# Nanobody variants against a DUF3783 domain-containing protein from Mesotoga

Target sequence: MSEAGHKRSILLYCDRSAFERLLDLFADVSLIDCKGQENEIIGEILENGEGVRKEKTGNGEDGLCYAVFDGFSDESLGNAIDTIRHYTGREWVFATTTESNLSWRMNELLIELTEEHNYFRKARQKKVE

Starting nanobody, numbered sequentially along the chain: QVQLVESGGGLVQPGGSLRLSCAASGRIPSNFRMNWVRQPPGKGLEWVSGIFGDGGDMVYADSVEGRFTIIRDNDKKMVYLQMTSLKTEDTAVYYCAKDGLGTIRELLESVSEGQGTQVTVSS

Structure prediction before any mutation:
């Protein structure tokens, strides 16, 4: 009999190779492949945990990958982020679920995250000065 | 959760300078953005500036770019906002906020009702 645990999930929107690499690194965490679920409600994706609706969707013209964390403490979140970056080498945008975005469609969140990421990327190029 | 306490506000004349401080109760992982947001009188919250990591990645709202500088000192658990060339439009209560990795829109929705620090720019 296992003890009651706190469910932790990561909603991943990235190429299949990155998803498969991460599957082996996260025990006791529900990794959910969100490719093909762009029109699904984030809270419903978390409840169902599966369902690839489209395989041919090209997303992220810049090749960005996205990870959305649910149920992580601040400390465990930092460790998860470091792990994802170290073992995949992709350009990642990280987020958490919130009361607000649980009712959003995945595509809505990805659009907002992409716009914010691009805004911050411009600011970074000015740092050296 | 880490508690954040703002200080350093005051009354200044247009063109003046002021430095706001934000003291954190504990360590904030470098992957988290630290932010300044403000609430002008009778208006909603607006985002002012953010800084990632050890202080390498600074971002500013267009209205304050070139006048404000955000500074992060992780060893002292402090974030600062150095304000110069202040305008009457900068009058607001200023809040320090840790981003829980949500969007800026969500950050503005979730900023707690901390005390903040009042900046008044007036002749």

All structures here are modelled, and every effect on binding is computed from them rather than measured.

## The CDR3 loop and nearby contacts

Round 1. Binder G100, in the CDR3 loop, only grazes target T96. What does G100Q do?

Result: The change is predicted to strengthen binding, and it enters the parent sequence, the best design so far and the basis for the next round. Q100 hydrogen-bonds to target D74, packs against target L77 and makes a backbone hydrogen bond to target T96. Glutamine probably helps by reaching a surface that glycine leaves unused.

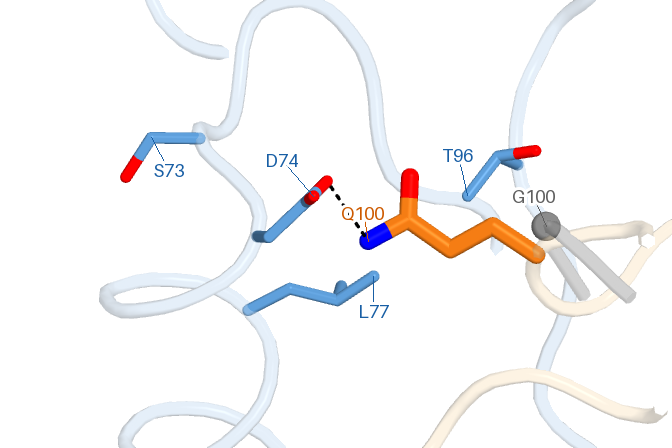
G100Q beside target D74, L77 and T96, with the old residue in gray, the new side chain in orange and target residues in blue. Throughout, dashed lines are the polar contacts of just the one model drawn; some don't hold up in repeat predictions, and the text doesn't count them.

Round 2. Binder E106 hydrogen-bonds to target T98 and N101 and rests against target W104. How does E106R fare?

Result: It is predicted to weaken binding greatly and is dropped. The variant cannot be placed reliably on the target. Arginine reverses the charge and replaces hydrogen-bond acceptors with donors, which may not suit this polar loop.

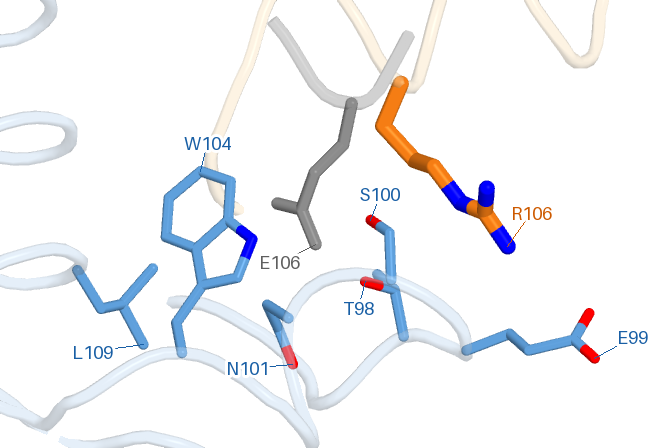
E106R with target T98, S100, N101 and W104.

Round 3. Binder R33 lightly contacts target E116 and F120. What follows from R33S?

Result: The change is expected to hurt, so R33 stays. Serine keeps no lasting contact with the target. A long, positive side chain may be useful near the target's acidic E116 even with little direct contact.

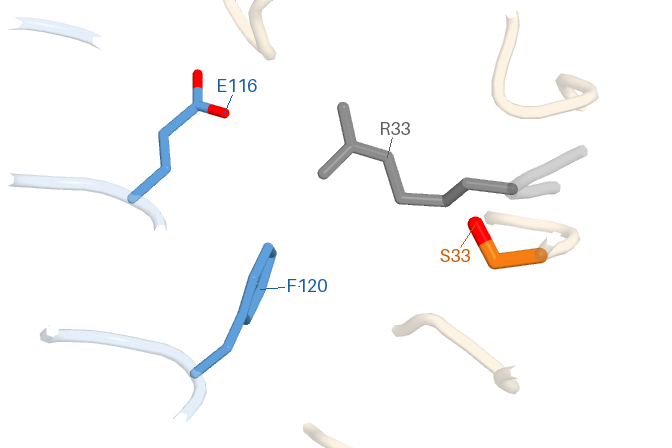
R33S near target E116 and F120.

Round 4. Binder L101 lies against target L77, F94, A95 and T96 and pairs its backbone with the last, while binder E106 bonds to target T98 and N101. What is the effect of L101H/E106G?

Result: The predicted effect is strongly negative, and neither change is kept. No dependable pose emerges. Histidine may be too polar for the largely hydrophobic patch, and glycine cannot make glutamate's side-chain bonds, but the two costs cannot be separated.

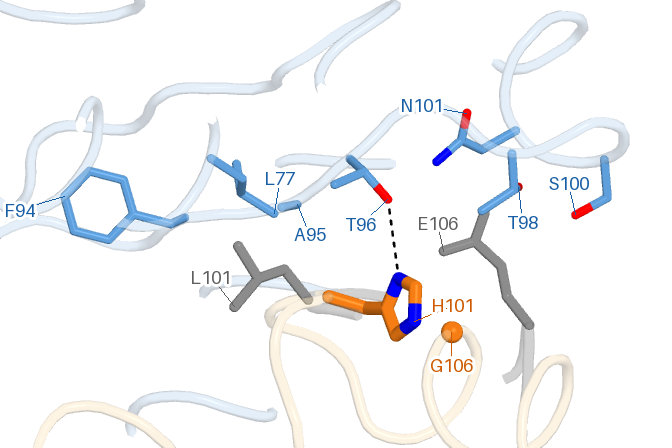
L101H/E106G with target L77, F94, T96, T98 and N101.

Round 5. Binder T103 sits loosely among target W104, L109, E112, L113 and E116. Does T103I help or hurt?

Result: It is predicted to be deleterious and is set aside. The binder's placement becomes uncertain. Because this pocket mixes hydrophobic and acidic residues, a purely nonpolar side chain may match it poorly.

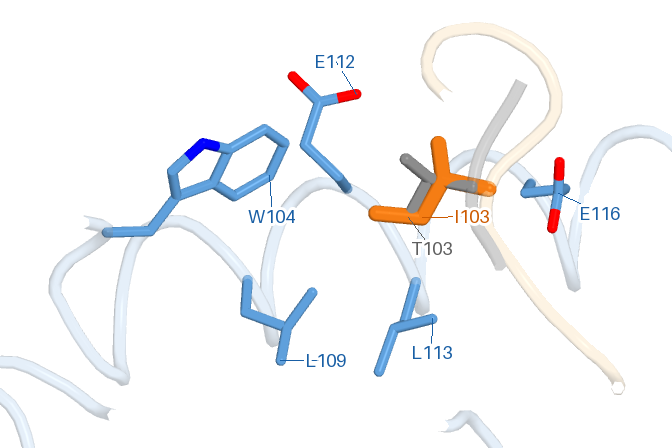
T103I among target W104, L109, E112, L113 and E116.

Round 6. Binder G55, in CDR2, has no stable target contact, and T103 still skims the same pocket. What happens with G55D/T103Y?

Result: This variant is predicted to bind more tightly and becomes the parent sequence. Y103 packs against target A95, L109, E112 and L113 and hydrogen-bonds to target N101 and E112, while D55 just reaches target R124. Nearby, binder E109 replaces E106 in bonding to target T98, and binder Q100 gains a bond to the backbone of target D74, though the backbone bonds to target T96 disappear. Tyrosine's ring and hydroxyl plausibly satisfy both sides of the pocket's chemistry, but D55 may also contribute.

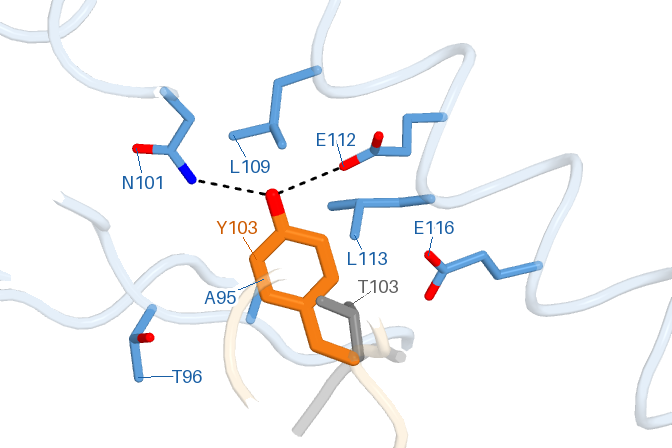
T103Y with target A95, N101, L109, E112 and L113, the old binder overlaid on the new pose.

## CDR2, the binder's body and the polar edge of CDR3

Round 7. Binder F52 brushes target R124, and binder Y103 fills the pocket by target L109 and L113. How does F52S/Y103T compare?

Result: The pair is predicted to weaken binding sharply and is discarded. The binder shifts, S52 has no regular partner, and T103 leans on target W104 without tyrosine's hydrogen bonds. The backbone bonds to target T96 return, but apparently cannot make up for the missing rings.

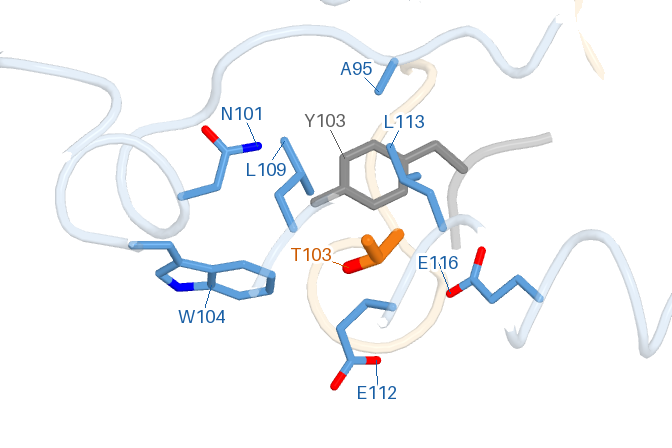
Y103T with target N101, W104, L109, E112 and L113.

Round 8. Binder E106 now rests on target T98, and binder E109 hydrogen-bonds to target T98, S100 and the backbone of E99. What does E106Q/E109N do?

Result: It is expected to hurt badly, so both glutamates remain. No reliable bound arrangement is found. Neutral amides may accept this loop's hydrogen bonds less well than carboxylates, and asparagine also has a shorter reach.

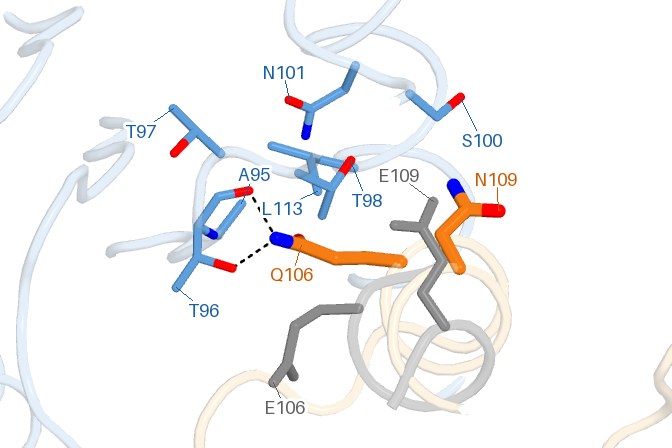
E106Q/E109N beside target T98, S100 and N101.

Round 9. Binder M34 makes no consistent contact with the target. What is the effect of M34I?

Result: The predicted effect is negative, and methionine is retained. I34 likewise stays off the target, and binder R105 gains packing against target E112, so the contacts do not explain the result. A branched side chain might disturb the nanobody's own core.

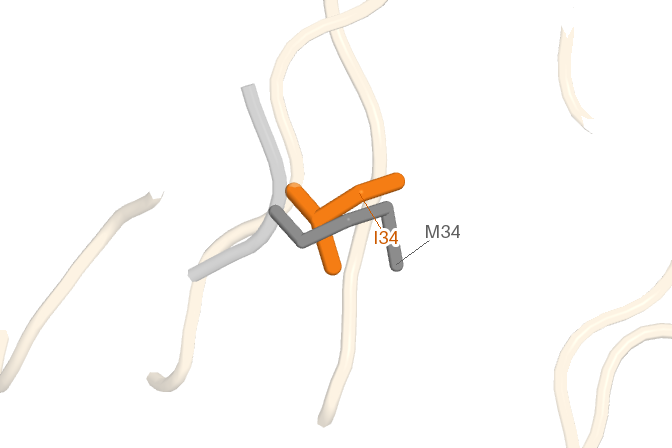
M34I, with no target residue near enough to draw.

Round 10. Binder D57 forms salt bridges with target R124 and K127, while binder Y103 bonds to target N101 and E112 within its pocket. How does D57R/Y103H fare?

Result: The variant is predicted to bind far more weakly and is not kept. Its position on the target is unresolved. Arginine could be repelled by the basic patch, and histidine may be too short to reproduce tyrosine's contacts. Either could be responsible.

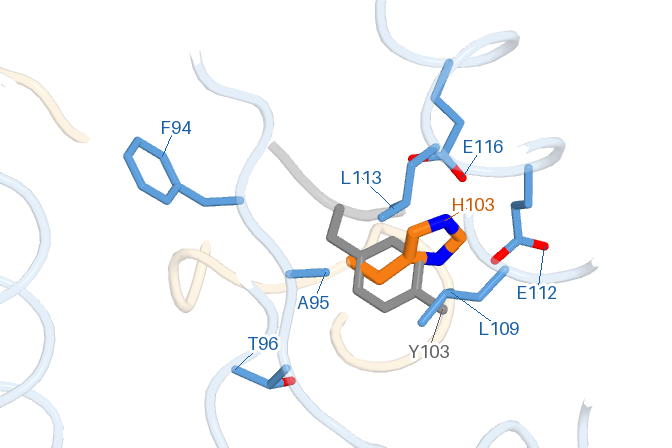
Y103H overlaid on the earlier pose, with target A95, L109, E112 and L113.

Round 11. Binder M34 has no steady partner on the target, whereas binder Y103 lies against target A95, L109, E112 and L113. What follows from M34I/Y103T?

Result: The combination is predicted to be deleterious, and the parent sequence stands. I34 adds no contact, and T103 packs only against target L113. Binder E109 also lets go of target T98, while the backbone bonds to target T96 reappear. An emptier pocket is a plausible cost, but M34I is unfavorable by itself, so the share due to Y103T is unclear.

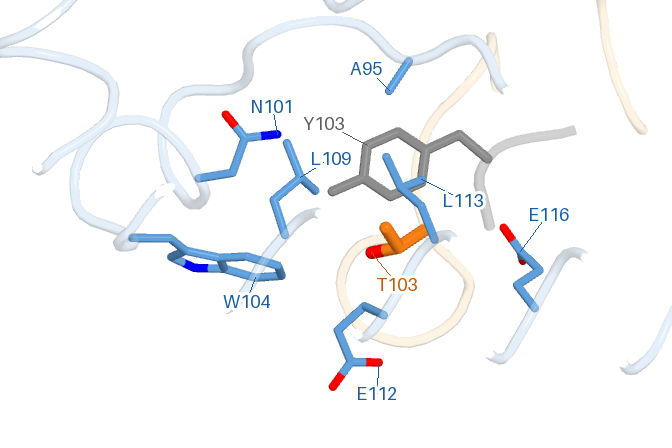
Y103T among target A95, L109, E112 and L113.

Round 12. Binder R105 lies on target W104, forms a salt bridge with target E112 and bonds to target S100. Binder E109 holds the target's T98 to S100 stretch. Does R105F/E109D help or hurt?

Result: It is expected to hurt greatly and is dropped. The modelled complex is too uncertain to assign contacts. Phenylalanine cannot form the salt bridge, and aspartate, though still acidic, may fall short of the loop.

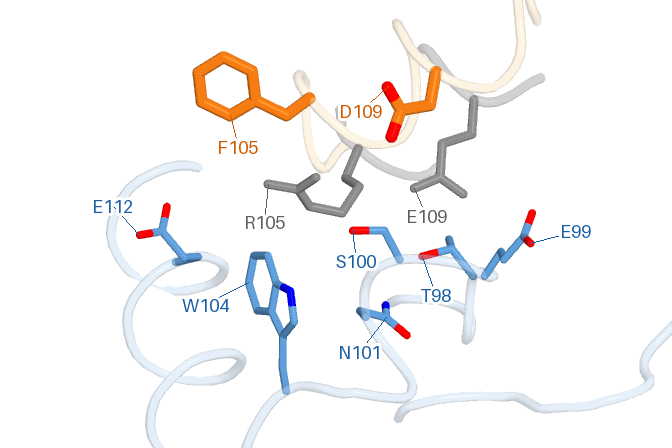
R105F/E109D with target T98, E99, S100, W104 and E112.

## The target's basic patch around R124

Round 13. Binder F52 makes glancing contact with target R124, while binder D57 packs against it and pairs with the charges of target R124 and K127. What does F52Y/D57A do?

Result: The pair is predicted to be beneficial, and both changes join the parent sequence. Y52 and A57 each pack against target R124, and the salt bridges from position 57 are gone. Closer packing around the arginine may outweigh exposed charge pairs, which often contribute little in water. Neither change is tested alone.

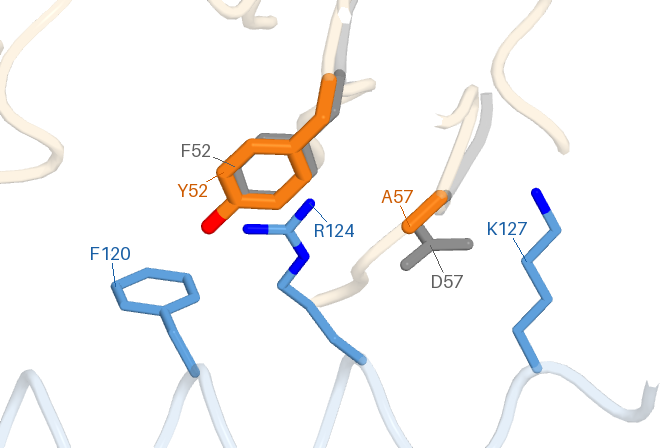
F52Y/D57A beside target F120, R124 and K127.

Round 14. Binder Y52 rests against target R124, and binder R105 engages target W104 and E112. What happens with Y52E/R105S?

Result: The predicted effect is strongly negative, leaving the parent sequence unchanged. There is no trustworthy pose. Glutamate could in principle pair with target R124, but any such attraction seems insufficient when the ring at 52 and the arginine at 105 are both removed.

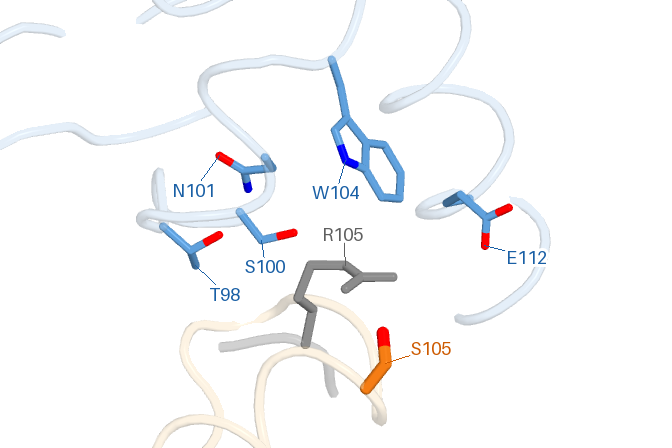
R105S with target S100, W104 and E112.

## The central contacts and their flanks

Round 15. Binder Q100 hydrogen-bonds to the backbone of target D74, and binder Y103 occupies the pocket by target L109 and L113. How does Q100D/Y103T compare?

Result: It is predicted to bind much more weakly and is set aside. The binder moves, D100 makes a backbone bond to target T96, and T103 scarcely meets the pocket. A salt bridge appears between binder D54 and target R85. Likely costs are the vacated pocket and a negative charge placed near target D74.

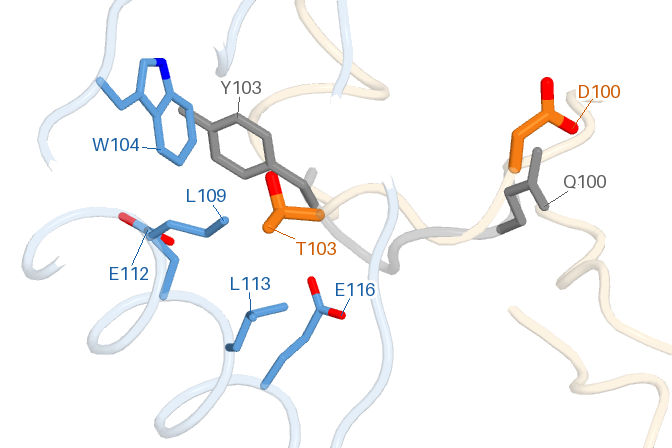
Q100D/Y103T with target W104, L109, E112 and L113, the old binder overlaid on the new pose.

Round 16. Binder R33 grazes target F120, while binder Y103 both packs in its pocket and bonds to target N101 and E112. What is the effect of R33M/Y103G?

Result: The changes are predicted to be highly deleterious, and neither is adopted. The binder finds no well-defined placement. Glycine would leave the pocket empty and may loosen the loop, while methionine removes a possibly useful charge.

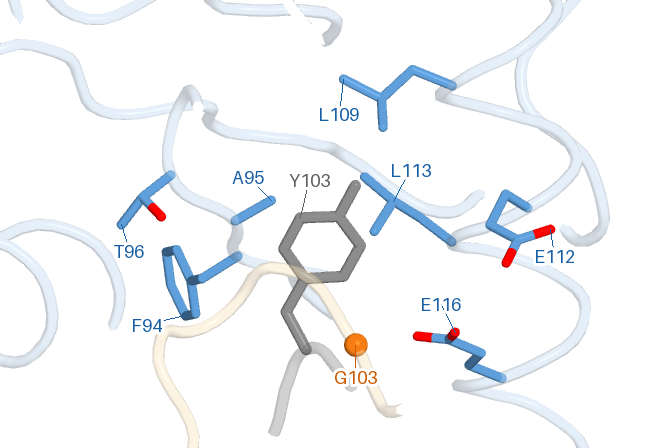
Y103G among target A95, L109, E112 and L113.

Round 17. Binder I104 packs against target E116 and F120, with a backbone bond to the former, and binder E109 bonds along target T98 to S100. What follows from I104K/E109T?

Result: The pair is predicted to weaken binding severely and is discarded. In a shifted pose, K104 hardly reaches target E116 and T109 has no stable contact. Binder Y60 loses its bond to target Y119, although binder V2 and N31 gain bonds elsewhere. Lysine seems a poor substitute for nonpolar packing even beside an acid, and threonine is probably too short for the loop.

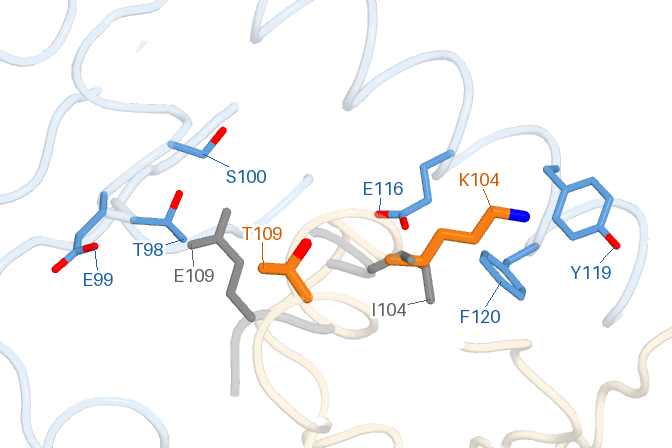
I104K/E109T with target T98, S100, E116 and F120.

Round 18. Binder Y52 and A57 both lie against target R124. How does Y52S/A57D fare?

Result: It is expected to hurt greatly and is not carried forward. No convincing pose is obtained. Since earlier parent sequences accommodate D57 alongside F52, losing the aromatic ring is the likelier cause, in line with rounds 7 and 14.

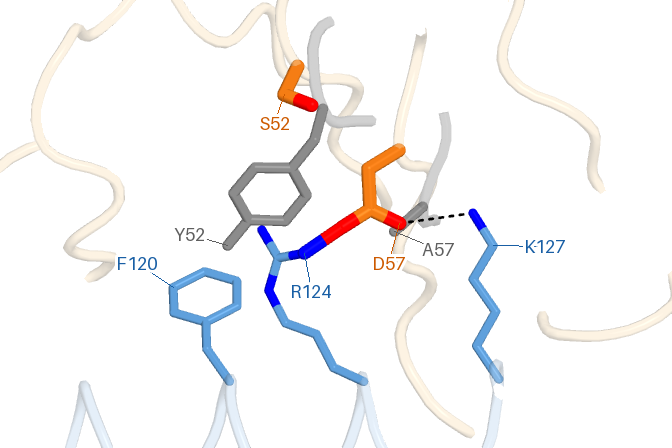
Y52S/A57D near target F120, R124 and K127.

## The whole interface

The best design is the parent sequence from round 13, which carries F52Y/G55D/D57A/G100Q/T103Y. It is predicted to bind much more tightly than the start, with moderate confidence in its modelled interface.

Final sequence: QVQLVESGGGLVQPGGSLRLSCAASGRIPSNFRMNWVRQPPGKGLEWVSGIYGDDGAMVYADSVEGRFTIIRDNDKKMVYLQMTSLKTEDTAVYYCAKDQLGYIRELLESVSEGQGTQVTVSS

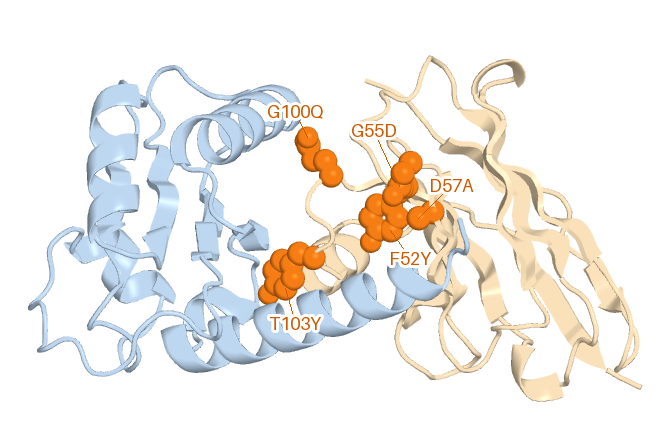
The final complex, with the target in pale blue, the binder in pale orange and side chains that differ from the start as orange spheres.

The predictions favor a CDR3 that combines nonpolar packing with long polar side chains. At its center, they favor tyrosine at binder position 103, packing against target L109 and L113 while bonding to target N101 and E112. Binder L101 covers target I81 and F94 to T96, and binder I104 meets target E116 and F120. Around them, the preferred binder residues are glutamine at 100 for target D74, arginine at 105 for target W104 and E112, and glutamates at 106 and 109 near the target's T98 loop.

At target R124, the predictions favor an aromatic ring at binder position 52 together with a small alanine at 57, while binder D54 and D55 supply salt bridges. Binder W47, V59 and Y60 meet the target helix around Y119 and F120, and binder K98 pairs with target D74, although no round varies these four.

The predictions argue against shrinking the rings at binder positions 52 and 103, putting polar or charged residues at 101 and 104, and removing the charge or reach of 105, 106 and 109. Much of that evidence comes from paired changes, so individual contributions remain uncertain. Single changes also favor keeping binder R33, M34 and E106, even though they show little or no contact in the final model.